Student: The target is a NADAR family protein from Alteromonas: MGEGIEEIRFYRANEKPYGAFSNLSRWPVIFEGIEYPTAEHAYQAGKARKPAVRDWILSAPSPSLVAMAAHGLYYWDIVPGWSKNKFTRMKHILIAKYTQHPELRALLDSTGDARLVESATVDNEVNRTWGEVNGKGKNMLGVLLMEVREELRQDAQSEKKRA

The starting minibinder is: ERALKRLLRRLARENDIDISDDTMDRILRALREEAEEHGLSDDEIKTMLRFFVRVLVVVVKKNRSESVEEVVESFLDILQQ

All structures and outcomes here are computed predictions, and real binding may differ.

What does the binder mutant Val55Phe/Lys62Leu do?

Tutor: It is predicted to bind much more weakly. Binder Val55 lies against target Trp56, Met68 and Ala69, while binder Lys62 hydrogen-bonds to the target backbone at His71 and Leu73. Phenylalanine may be too bulky, and leucine cannot make those bonds, but the mutant has no reliable placement to inspect.

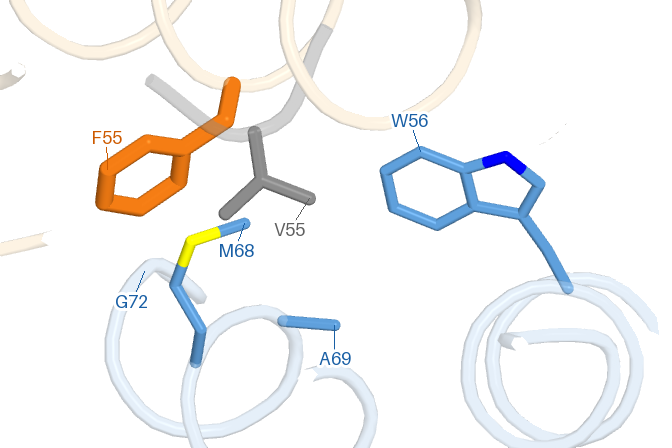
Val55Phe, with the old side chain gray, the new one orange, and target Trp56, Met68, Ala69 and Gly72 blue. These views use one predicted model apiece and draw its polar contacts as dashes; the discussion ignores those that don't recur across predictions.

Student: What about His38Asn/Val55Tyr?

Tutor: Predicted binding is reduced. Asparagine keeps histidine's hydrogen bond to target Arg26, but tyrosine touches target Met68 and Gly72, abandoning valine's contacts with Trp56 and Ala69. Binder Lys62 also loses its backbone partners, so the ring may displace their shared helix.

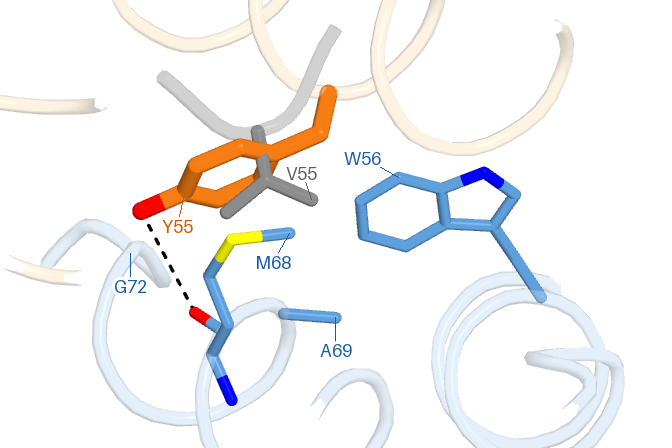
Val55Tyr beside target Trp56, Met68, Ala69 and Gly72.

Student: And Phe51Asn/Asp77Pro?

Tutor: Predicted binding is greatly reduced, with no dependable bound arrangement. Originally, binder Phe51 covers target Trp56, Ala60, Pro61, Leu65 and Ala69, and binder Asp77 hydrogen-bonds to target Tyr11 and Thr121. Asparagine probably suits the hydrophobic patch poorly, and proline may disrupt the fourth helix.

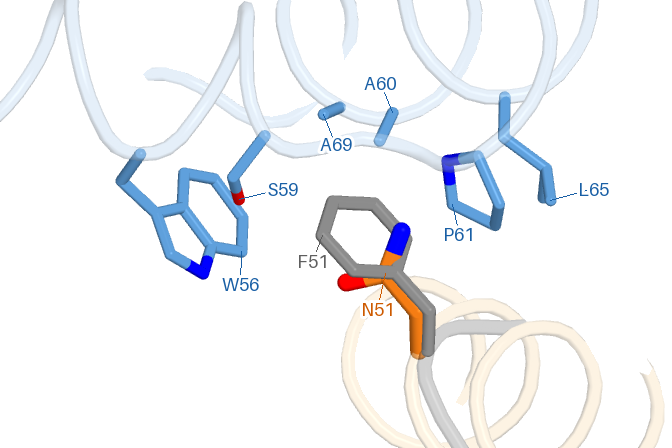
Phe51Asn, overlaid on the earlier pose, with target Trp56, Ala60, Pro61, Leu65 and Ala69.

Student: How does Glu34Asp/Lys62Arg fare?

Tutor: It is predicted to bind much more tightly and replaces the starting design as the incumbent. In the second helix, glutamate hydrogen-bonds to target Ser62, whereas the shorter aspartate engages Ser64 too. In the third, arginine retains lysine's partners and adds the backbone of target Gly72, plausibly because its broad tip can donate to several carbonyls. Either mutation could drive the gain.

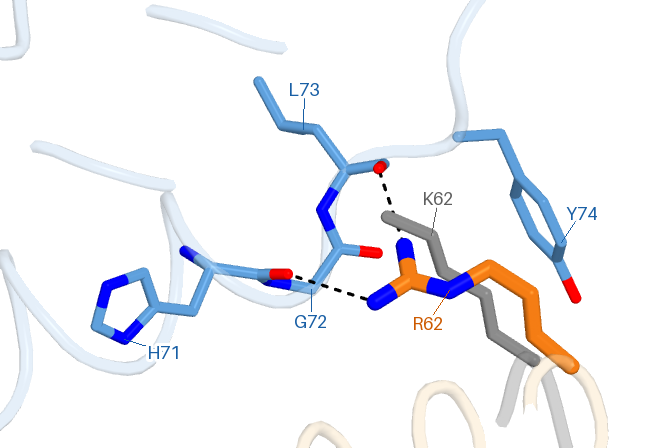
Lys62Arg with target His71, Gly72, Leu73 and Tyr74.

Student: What happens with Arg54Leu/Arg62Trp?

Tutor: Predicted binding is about unchanged, so the incumbent stays. Leucine only grazes target Trp56, where arginine rested. Tryptophan keeps contact with target Tyr74 but forfeits the backbone hydrogen bonds. A new salt bridge from binder Glu37 to target Arg12 may compensate.

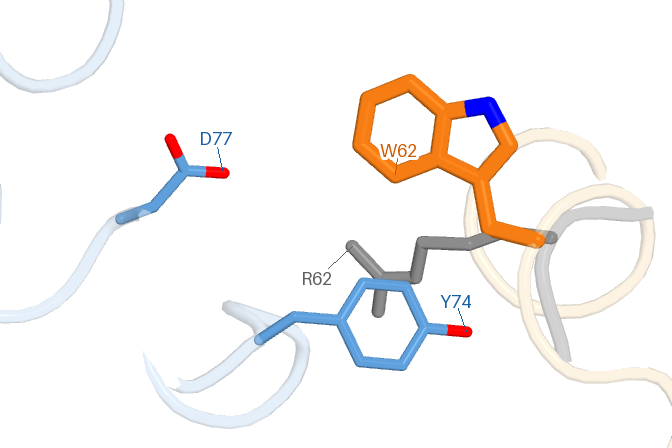
Arg62Trp near target Tyr74 and Asp77, with the old binder overlaid on the new pose.

Student: And Arg54Ala/Leu79Trp?

Tutor: This mutant is predicted to bind far more weakly. Alanine loses arginine's hold on target Trp56. Binder Leu79 touches target Leu65 and Met68, whereas tryptophan meets Ser64 and Met68. Binder Asp34 also loses its bond to target Ser62, so lost contact and awkward bulk may both matter.

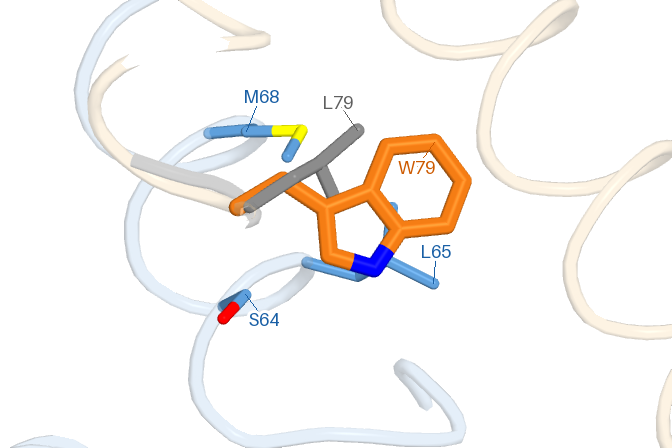
Leu79Trp beside target Ser64, Leu65 and Met68.

Student: What does Leu40Lys/Val55Trp do?

Tutor: It sharply reduces predicted binding. In a binder loop, lysine replaces leucine's nonpolar contact with target Pro61 with a hydrogen bond to its backbone. Tryptophan keeps target Trp56 and Met68 but loses Ala69. Position 55 seems short of room for a ring, though each aromatic comes with a second mutation.

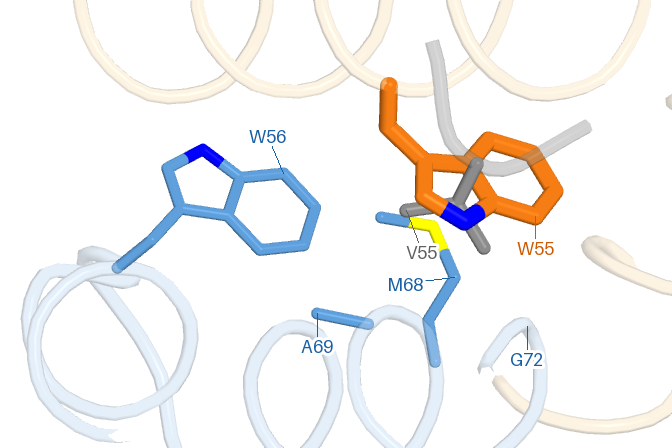
Val55Trp with target Trp56, Met68, Ala69 and Gly72.

Student: How about Asp34Asn/Val55Ile?

Tutor: Predicted binding stays much the same, and neither mutation is kept. Asparagine still hydrogen-bonds to target Ser62 and Ser64, suggesting that the charge is dispensable. Isoleucine preserves valine's contacts with target Trp56, Met68 and Ala69.

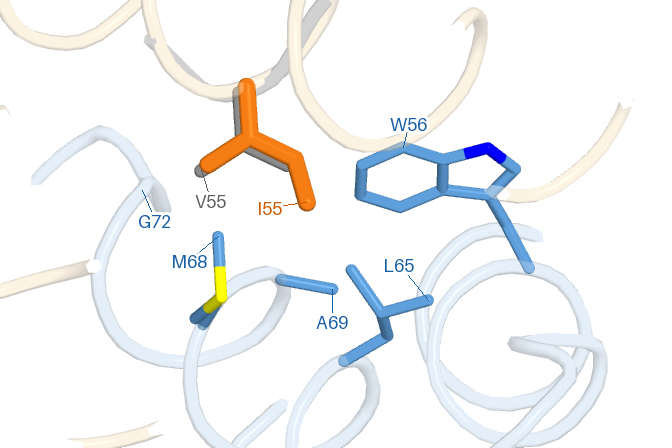
Val55Ile among target Trp56, Leu65, Met68, Ala69 and Gly72.

Student: And Val55Ala/Val58Ile?

Tutor: Predicted binding is improved, making this the incumbent. Alanine keeps only target Trp56, while binder position 58 switches from target Tyr74 to Trp56. Binder His38 leaves target Arg26, meets Leu24 and hydrogen-bonds to Ser64. Shrinking one side chain and enlarging another a helical turn away may let the binder settle better.

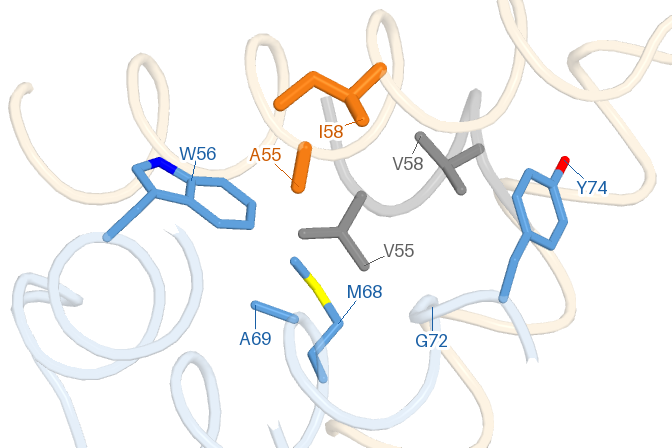
Val55Ala/Val58Ile with target Trp56, Met68, Ala69, Gly72 and Tyr74.

Student: What comes of Arg54Ala/Leu79Thr?

Tutor: The mutant is predicted to bind more weakly. Unlike arginine, alanine hardly reaches target Trp56. Threonine merely brushes target Ser64, where the incumbent's leucine contacts Ser64, Leu65 and Met68. Both smaller side chains probably leave hydrophobic surface uncovered.

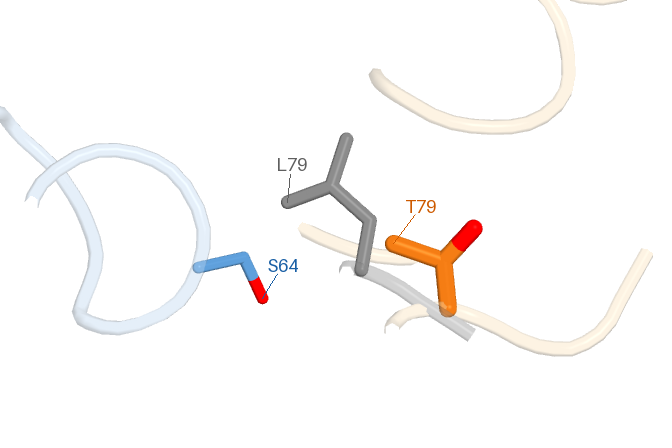
Leu79Thr near target Ser64, with the old binder overlaid on the new pose.

Student: What about Asn63Asp/Phe75Leu?

Tutor: There is little change in predicted binding, and the incumbent stands. Aspartate, in a binder loop, still touches target Tyr74 but loses asparagine's hydrogen bonds to it. Leucine takes over phenylalanine's contact with target Met68, so a ring seems unnecessary there.

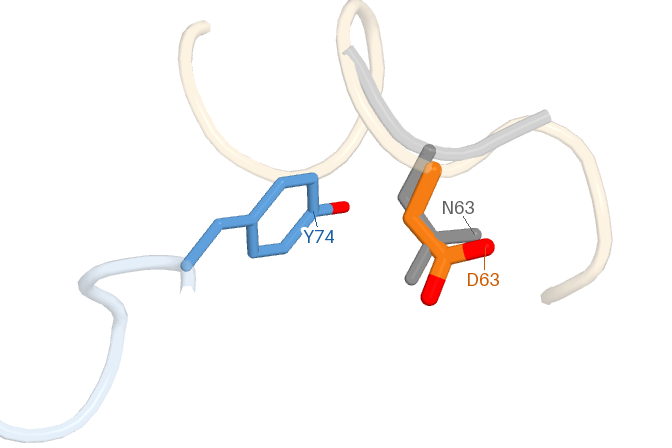
Asn63Asp beside target Tyr74.

Student: And Arg54Gln/Ile58Phe?

Tutor: This one is predicted to bind more tightly and becomes the incumbent. Glutamine stays against target Trp56 and adds a hydrogen bond to it. Phenylalanine extends isoleucine's contact with Trp56 to target Leu73. Together they may complement both the indole's polar NH and its hydrophobic surroundings, though their contributions cannot be separated.

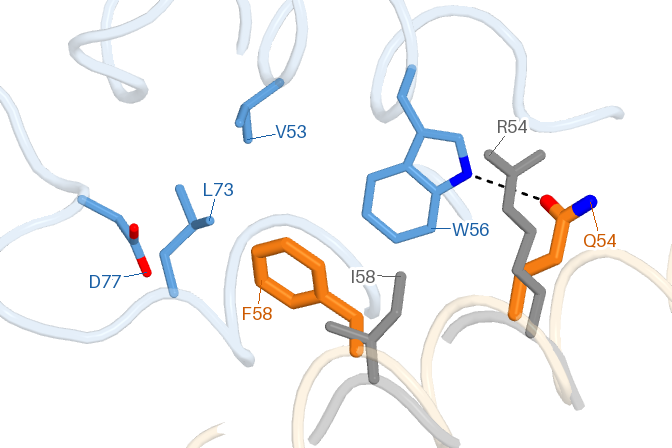
Arg54Gln/Ile58Phe with target Val53, Trp56, Leu73 and Asp77.

Student: How does Asn15Ala/Asn63Arg compare?

Tutor: Predicted binding is essentially level, so neither is adopted. Binder position 15, in the first helix, has no lasting target contact either way. Arginine exchanges asparagine's hydrogen bond to target Tyr74 for bonds to the Gly72 and Leu73 backbone, apparently an even trade.

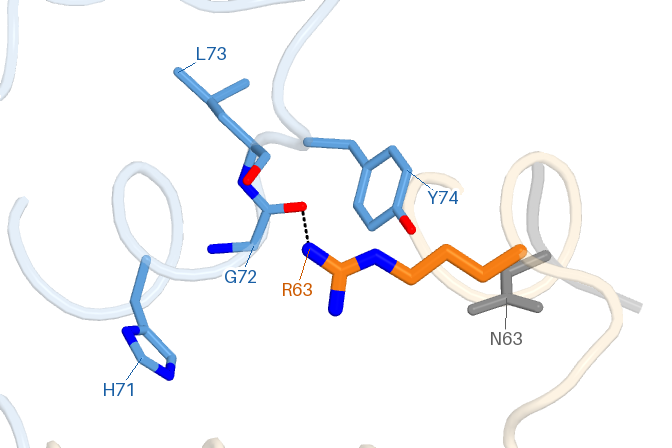
Asn63Arg with target His71, Gly72, Leu73 and Tyr74.

Student: What happens with Asp34Thr/Ala55Val?

Tutor: Predicted binding is greatly reduced. Threonine loses aspartate's bonds to target Ser62 and Ser64, and nearby binder Glu37 and His38 lose contacts too. Valine regains target Met68 and Ala69. Losing the serine bonds is a plausible cause, but valine might also fit poorly beside binder Phe58.

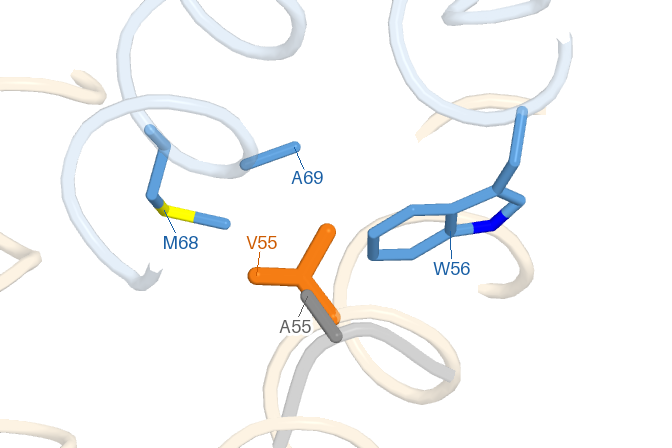
Ala55Val beside target Trp56, Met68 and Ala69.

Student: And Asn63Arg/Gln81Arg?

Tutor: Predicted binding is about the same, leaving the incumbent in place. This time binder Arg63 only skims target Tyr74, losing the hydrogen bond. At the binder's end, Arg81 gives up glutamine's contact with target Tyr11 for Leu24, a salt bridge with Glu118 and backbone bonds with Thr121 and Val122. Gains and losses may cancel.

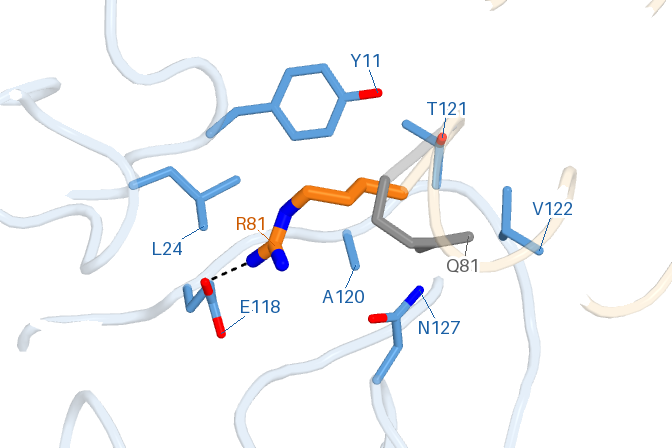
Gln81Arg with target Tyr11, Leu24, Glu118, Thr121 and Val122.

Student: Which design is best overall?

Tutor: The incumbent, Glu34Asp/Arg54Gln/Val55Ala/Val58Phe/Lys62Arg, which is predicted to bind much more tightly than the start: ERALKRLLRRLARENDIDISDDTMDRILRALREDAEEHGLSDDEIKTMLRFFVQALVFVVKRNRSESVEEVVESFLDILQQ

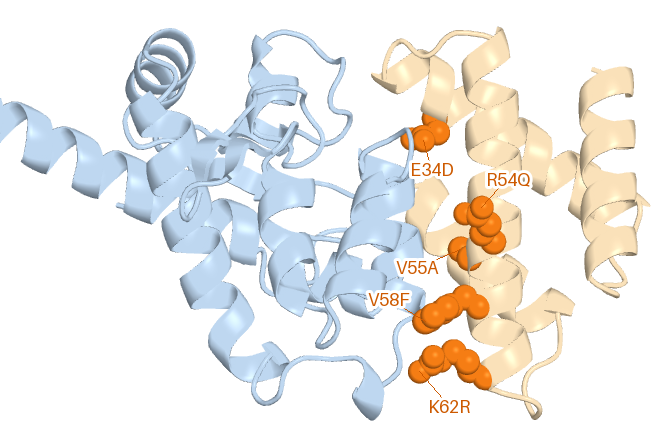
The final complex, with the target pale blue, the binder pale orange and side chains that differ from the start as orange spheres.

Student: What does this target want from a binder?

Tutor: The predictions favor hydrophobic cover over target Trp56, Leu65, Met68 and Leu73, supplied by binder residues including Phe51, Phe58, Ile78 and Leu79. Around target Trp56, they favor small Ala55 alongside larger Phe58 and hydrogen-bonding Gln54.

They also favor aspartate or asparagine at binder position 34, reaching target Ser62 and Ser64. Binder Arg62 ends in a salt bridge with target Asp77, although tryptophan is tolerated there alongside Arg54Leu. Binder positions 15, 63, 75 and 81 appear forgiving.

Because the mutations come in pairs, blame is tentative. Still, the predictions argue against aromatic rings at binder position 55, alanine at 54, threonine at 34, tryptophan or threonine at 79, asparagine at 51 and proline at 77.